Client: The target is a DUF3781 domain-containing protein from the Terrabacteria group: MKKLIENLDKLHTTELGKIRILRNLEIENTDVVGYCKTIIKDPLSTITEKGKNFYISKADITLTVNKHSYTIITAHKKK

The starting nanobody is: DVQLQASGGGSVQAGGSLRLSCVASQNISTNYVMGWYRQVPGSQRERVALILNKVTDYAGSVEGRFTISRDNAKNSIYLQMNNLKPEDSAVYYCRAFESRSYWGQGTQVTVSS

Predicted structure:
Amino acid sequence: MKKLIENLDKLHTTELGKIRILRNLEIENTDVVGYCKTIIKDPLSTITEKGKNFYISKADITLTVNKHSYTIITAHKKK
Amino acid sequence: DVQLQASGGGSVQAGGSLRLSCVASQNISTNYVMGWYRQVPGSQRERVALILNKVTDYAGSVEGRFTISRDNAKNSIYLQMNNLKPEDSAVYYCRAFESRSYWGQGTQVTVSS
């Protein structure tokens, strides 16, 4: 889905989202939005649009992004 | 370079309380996430609590018992640990991070039954 990729400069999250993404993905720096952009740009990622959201999957990682605001809603690893 | 000094560890019986402190050597931007981690020998260091501004997050095993707080005027964070259990015994480390990560040296907490 090229619509999300063309609008990556609008990608953002909240302070609560930042903390939760850091927890869920266990990443080492606080640029959680930048990390999520690398996932979305990865050619091995699958991007689907369903309802209000884009869903991005790469390996065990799943991202949910609101398709109107480009807010990262959730990010997590499959357990 | 930011230096973090953790203190307040010690020995306590189960059900007791301890308050950990972590002081930074200089003013830390509010953009830094700060937190507490713990490690027992032979295990990976685990996240205990994080704070960004007024937003907090806790590991499930400590939620309701531990409280992280931040005092920007003192360049400090704290971990109030109540109702301590033997499984809380570990070396506790404070951390401040944005793009780079700064760690304190650790303070031992030992909880006996």
């Amino acid at each position: 889905m090229k619509k999300l990729i063309e609008n990556l400069d609008k990608l953002h999250t909240t302070e609560l989202g930042k903390i939760r993404i850091l927890r869920n993905l266990e990443i080492e720096n606080t640029d959680v939005v930048g990390y999520c952009k690398t996932i979305i740009k990865d050619p091995l990622s699958t991007i689907t649009e369903k309802g209000k959201n884009f869903y991005i999957s790469k390996a065990d990682i799943t991202l949910t992004v609101n398709k109107h605001s480009y807010t990262i809603i959730t990010a997590h690893k499959k357990k | 370079d930011v230096q973090l000094q953790a203190s307040g560890g010690g020995s306590v019986q189960a059900g007791g309380s301890l308050r950990l402190s972590c002081v930074a050597s200089q003013n830390i931007s509010t953009n830094y996430v700060m937190g507490w981690y713990r490690q027992v020998p032979g295990s990976q260091r685990e996240r205990v609590a994080l704070i960004l501004n007024k937003v907090t997050d806790y590991a499930g095993s400590v939620e309701g018992r531990f409280t992280i707080s931040r005092d920007n005027a003192k360049n400090s964070i704290y971990l109030q640990m109540n109702n301590l259990k033997p499984e809380d015994s570990a070396v506790y480390y404070c951390r401040a991070f944005e793009s780079r990560s700064y760690w304190g040296q650790g303070t031992q907490v030992t909880v006996s039954s």

Consultant: All the structures and binding outcomes here are computed, not measured.

Client: Numbering each chain sequentially, what does the nanobody replacement F97M do?

Consultant: F97M is predicted to improve binding and becomes the reference, the design that trials build on until another beats it. The starting nanobody has no reliable placement on the target, whereas M97, in CDR3, rests against target L22, E28 and N29. A flexible side chain may fit here more easily than a rigid ring.

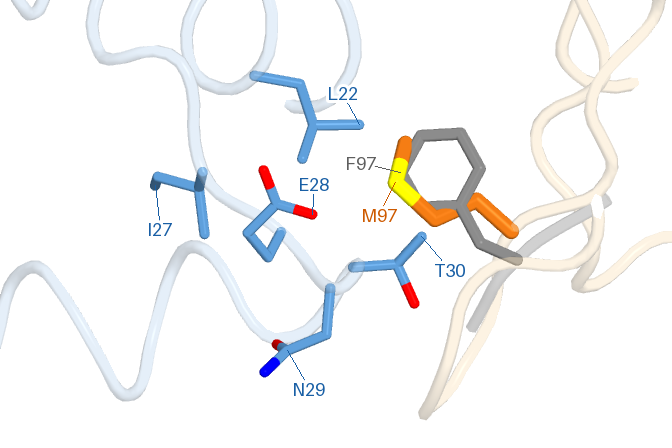
F97M is shown with the old side chain in gray, the new one in orange, and target L22, I27, E28, N29 and T30 in blue. Throughout, dashed lines are the polar contacts of just the one model drawn; a bond that most other predictions lack is treated as absent in the text.

Client: What about D57K, in CDR2?

Consultant: D57K is predicted to impair binding severely. Binder D57 lies against target I19 and R23 and forms a salt bridge with the arginine. With lysine, no convincing binding arrangement emerges, plausibly because two positive charges now face each other.

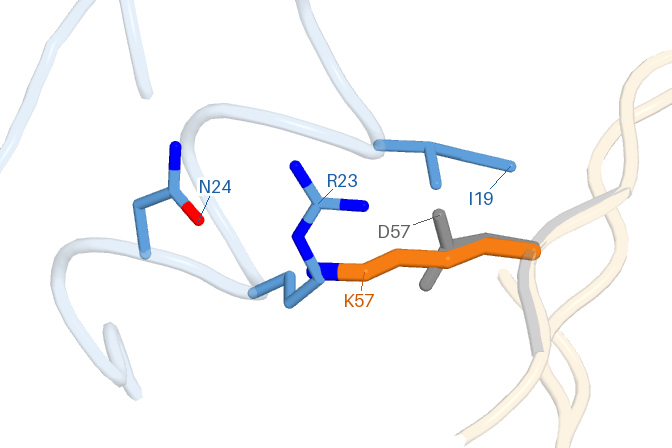
D57K is overlaid on the reference pose beside target I19, R23 and N24.

Client: How does V33A/D57M/R95H fare?

Consultant: It comes out behind in the prediction. In the reference, CDR1 residue V33 touches target L22 and T30, while binder D57 and R95 pair with target R23 and E28, respectively. The variant cannot be placed with confidence. Less packing and the removal of both charges could each contribute, but this trial cannot separate them.

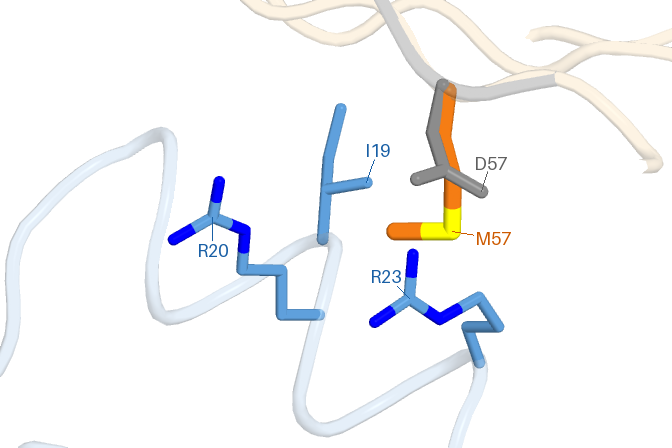
D57M is superimposed on the reference pose near target I19, R20 and R23.

Client: And L52F/M97V/E98A?

Consultant: Computed binding goes up, and all three replacements enter the reference. In CDR2, F52 covers target E15, K18 and I19, as leucine does. V97 keeps target L22 and N29 and trades E28 for T30, while A98 retains the backbone hydrogen bonds to T30.

Nearby, binder R95 gains a hydrogen bond to the backbone of target I27, and binder S101 bonds to target E28 through both backbone and side chain. Smaller residues at 97 and 98 may let CDR3 settle against this target loop, though the credit belongs to the set.

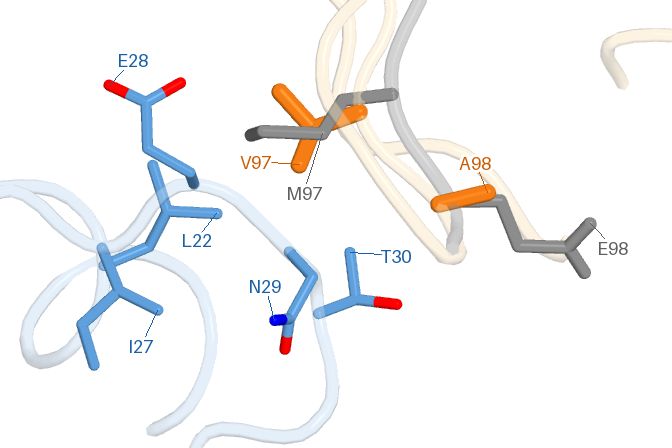
M97V and E98A appear with target L22, I27, E28, N29 and T30.

Client: What happens with A98D?

Consultant: A98D is predicted to destabilize the complex. Alanine and aspartate make the same backbone hydrogen bonds to target T30, so the contacts do not explain the result. One possibility is that a charge without a partner is costly so close to the interface.

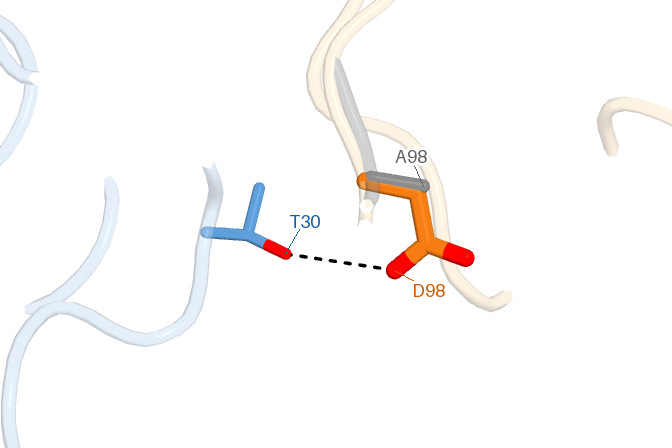
A98D is shown beside target T30.

Client: What does N53D do in CDR2?

Consultant: Computed binding goes down with N53D. Binder N53 leans on target E15 and hydrogen-bonds to it. Aspartate has nearly the same shape, but lacks the amide's hydrogen-bond donor and puts a negative charge beside the glutamate, which probably turns an attraction into a repulsion.

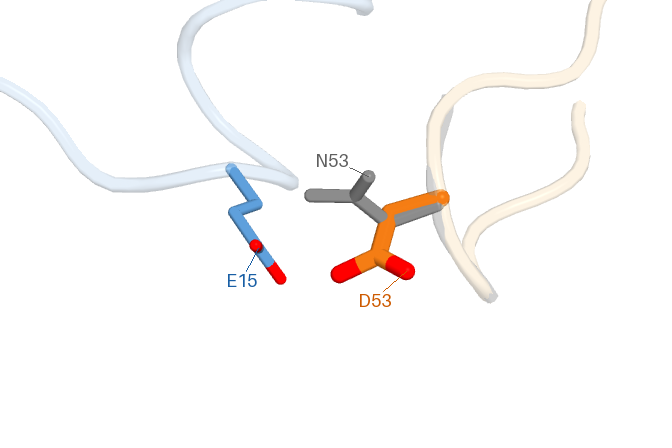
N53D is drawn next to target E15.

Client: How about an aromatic residue at 57, with D57F?

Consultant: That variant is predicted to bind far more weakly. Binder D57 contacts target I19 and forms the salt bridge with R23, and with phenylalanine the nanobody's placement becomes uncertain. A ring might suit the isoleucine, but it apparently cannot make up for the charge pair.

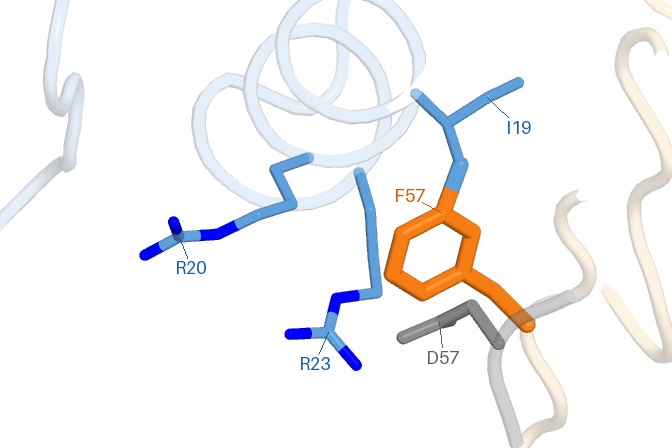
D57F appears with target I19, R20 and R23.

Client: Back in CDR3, what is the effect of R100N?

Consultant: R100N is predicted to impair binding. Either residue only grazes target E28 and N29, and the differences lie with its neighbors. Binder R95 and S101 lose hydrogen bonds to the target backbone at I27 and E28, respectively, although S101 gains some packing against E28. Arginine may therefore help indirectly, by supporting the shape of CDR3.

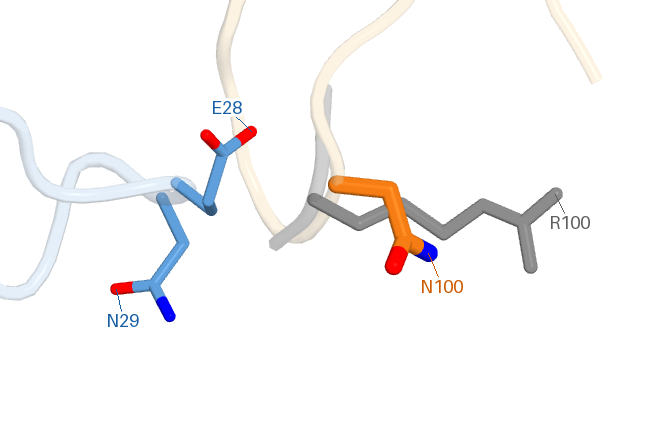
R100N is shown near target E28 and N29.

Client: And Y32W, in CDR1?

Consultant: Y32W is predicted to stabilize the complex greatly and becomes the reference. Tyrosine has no lasting contact with the target, and tryptophan merely brushes target T30. Next door, however, binder N31 gains backbone hydrogen bonds to target K18 and T30, plus a side-chain bond to K18. Meanwhile, binder V33 loses its packing against T30, and binder A98 loses a hydrogen bond to it. The larger ring seems to work by positioning CDR1 more than by touching the target.

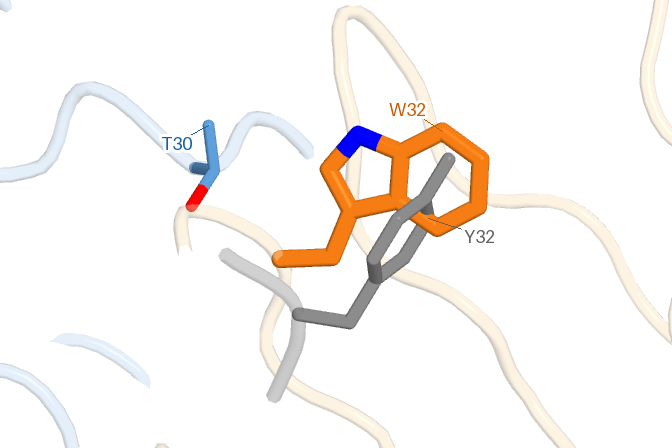
Y32W is drawn alongside target T30.

Client: What comes of I28L/N31D/M34L/S99T?

Consultant: This design is predicted to bind more tightly and is carried forward as the reference. D31 keeps the backbone bonds to target K18 and T30 and turns the side-chain hydrogen bond with K18 into a salt bridge. T99 makes a backbone hydrogen bond to target N29, which serine only skims. Binder V97 picks up target E28, while binder S101 loses a bond to that residue's backbone.

Positions 28 and 34 in CDR1 have no persistent target contact before or after. The new charge pair is a plausible source of the gain, but no replacement is tested alone.

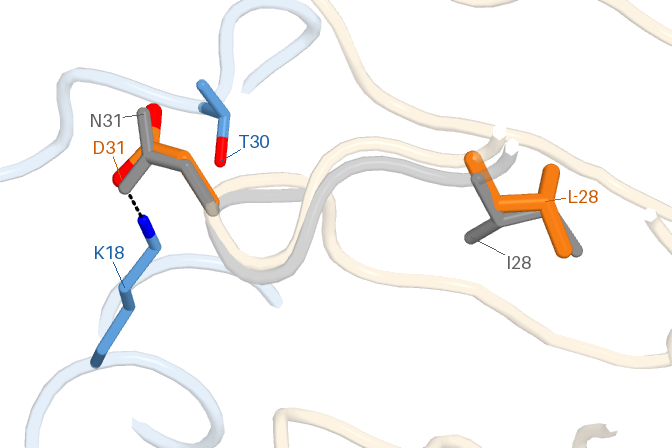
N31D and I28L are shown with target K18 and T30.

Client: What does adding a hydroxyl through F52Y do?

Consultant: F52Y leaves computed binding about the same, so the reference keeps phenylalanine. Both rings lie across E15, K18 and I19 on the target helix. The hydroxyl appears to be tolerated without finding a partner.

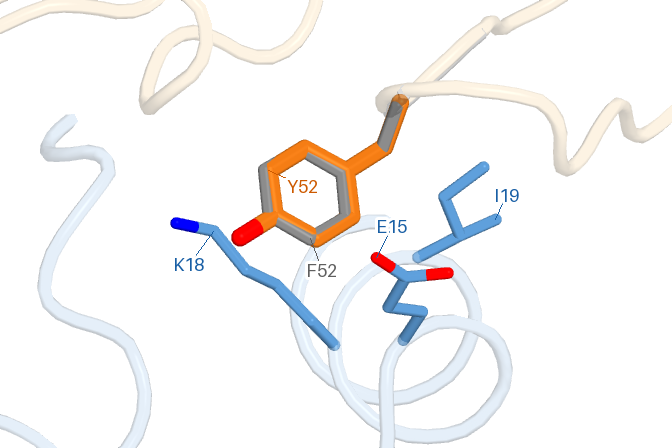
F52Y appears against target E15, K18 and I19.

Client: How does D31G compare?

Consultant: D31G comes out behind in the prediction. Aspartate's salt bridge to target K18 and its backbone bonds to K18 and T30 give way to a faint contact with T30. Binder V97 also loses target E28, and T99 its bond to target N29, though S101 regains a bond to the E28 backbone. Glycine removes the charge and may loosen the loop, which would explain why even backbone bonds disappear.

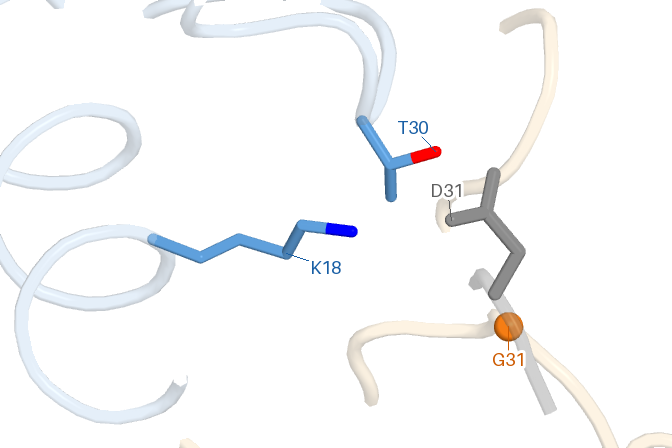
D31G is drawn near target K18 and T30.

Client: What about T99P?

Consultant: Computed binding goes down sharply with T99P. Threonine's backbone bond to target N29 is exchanged for one between proline and the backbone of target T30. Binder D31 and A98 lose their own bonds to T30, and V97 loses contact with target E28. Proline restricts the backbone and has no amide hydrogen to donate, so it probably shifts how CDR3 lines up with the target loop.

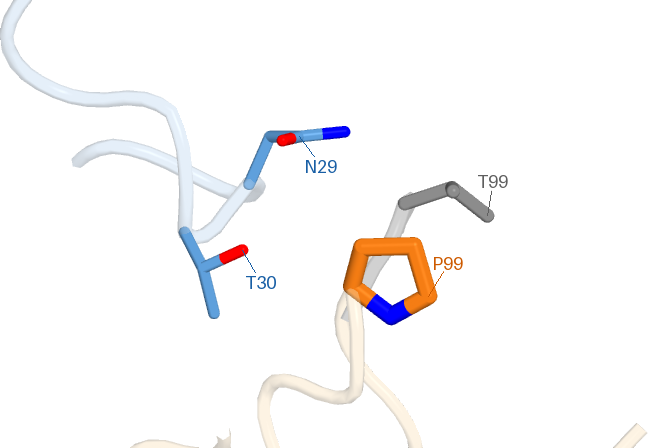
T99P is shown beside target N29 and T30.

Client: And S101L?

Consultant: S101L is predicted to destabilize the complex. Leucine keeps the backbone pairing with target E28 but offers only packing in place of serine's side-chain hydrogen bond. Binder R95 loses both its salt bridge to E28 and its bond to target I27, and V97 loses target T30. A new contact between binder V55 and target E15 does not compensate. The bulkier, nonpolar residue likely disturbs the polar network around E28.

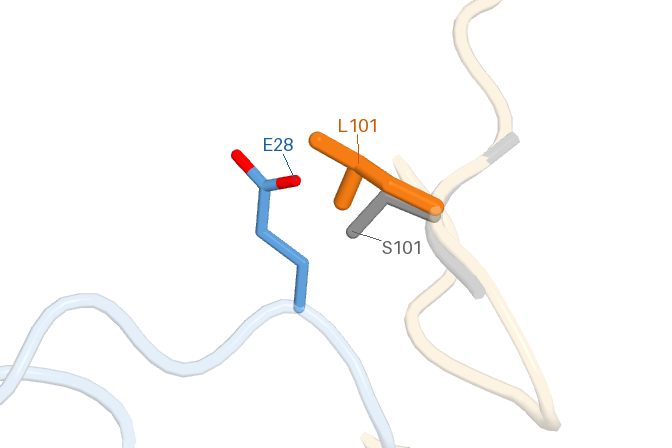
S101L appears next to target E28.

Client: What is the outcome of F52L/D57A/V97I/S101D?

Consultant: It is predicted to bind far more weakly. No dependable pose remains, so only the old contacts offer clues. D57A removes the partner of target R23, and S101D puts an acid where serine bonds to target E28. F52L and V97I reshape side chains that lie against the target's helix and loop. The charge changes are reasonable suspects, but their shares are unknown.

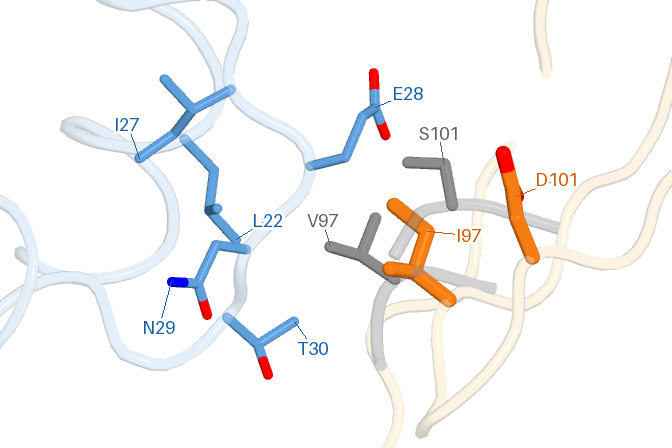
V97I and S101D are drawn with target L22, I27, E28, N29 and T30.

Client: How does N53K/R95Y/V97A/S101R do?

Consultant: It comes out far behind in the prediction. In the reference, N53 bonds to target E15, R95 and S101 hold target E28, and V97 nestles between target L22 and the loop. The variant has no trustworthy pose. Lysine and arginine might seem natural partners for those glutamates, but any attraction is apparently outweighed when the existing hydrogen bonds, salt bridge and packing are all altered together.

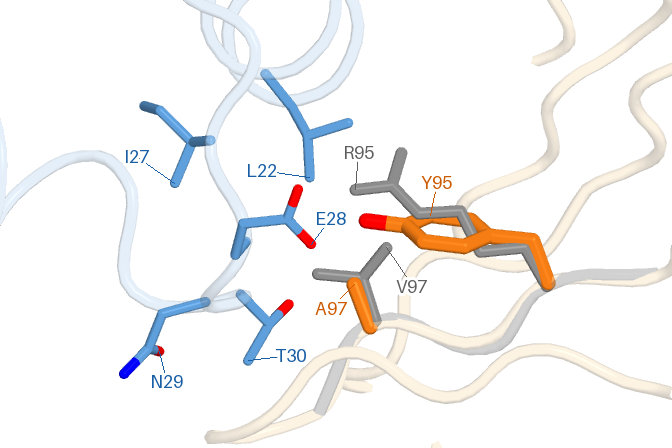
V97A and R95Y are overlaid on the reference pose with target L22, I27, E28, N29 and T30.

Client: What happens with A98P?

Consultant: A98P is predicted to impair binding. Proline preserves alanine's backbone bond with target T30, and binder R100 gains one with target E28. However, V97 loses its packing against T30, and T99 its bond to target N29. The constrained backbone may pull these neighbors out of position.

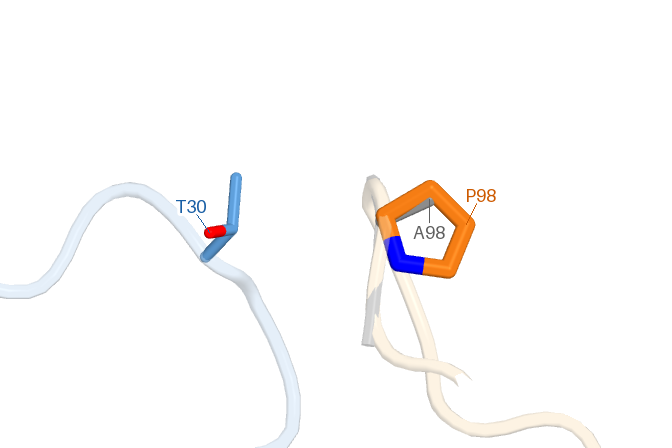
A98P is shown alongside target T30.

Client: Which design is best overall?

Consultant: It is the reference established by I28L/N31D/M34L/S99T. It has a confidently modelled interface and is predicted to bind far more tightly than the start, from which it differs by I28L/N31D/Y32W/M34L/L52F/F97V/E98A/S99T.

Its sequence is: DVQLQASGGGSVQAGGSLRLSCVASQNLSTDWVLGWYRQVPGSQRERVALIFNKVTDYAGSVEGRFTISRDNAKNSIYLQMNNLKPEDSAVYYCRAVATRSYWGQGTQVTVSS

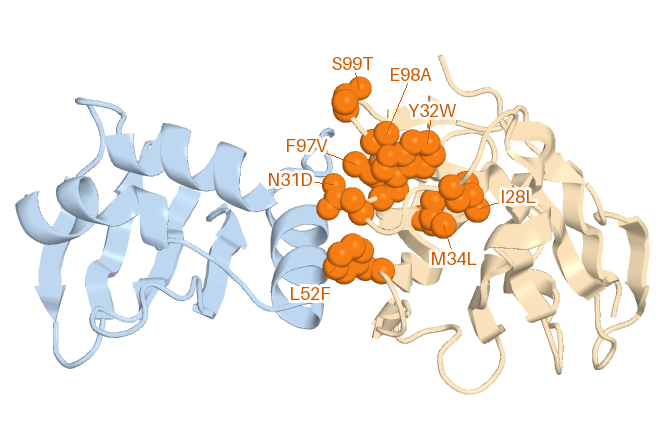
The whole final complex is shown with the target in pale blue, the binder in pale orange, and the side chains that differ from the start as orange spheres.

Client: So what does this target want from a binder?

Consultant: Along the target helix, the predictions favor a hydrophobic patch bordered by matched polar groups. Binder L50, F52 and V55 gather around target I19, and binder V33 covers target K18 and L22. Phenylalanine and tyrosine serve about equally at 52. At the edges, aspartates at binder 31 and 57 pair with target K18 and R23, while a neutral hydrogen-bond donor at 53 suits target E15.

Along the target loop from I27 to T30, they favor a CDR3 that can form backbone hydrogen bonds, with alanine at 98 and threonine at 99. Binder R95 and a small, polar S101 hold target E28, and a compact hydrophobic V97 packs beside them, although V97, A98 and T99 each arrive as part of a set. Tryptophan at 32 and arginine at 100 are preferred despite little direct contact, probably because they position their neighbors.

The predictions argue against giving up the aspartate at 57, and against an acid at 53 or 98, glycine at 31, a bulky hydrophobic residue at 101, and proline at 98 or especially 99.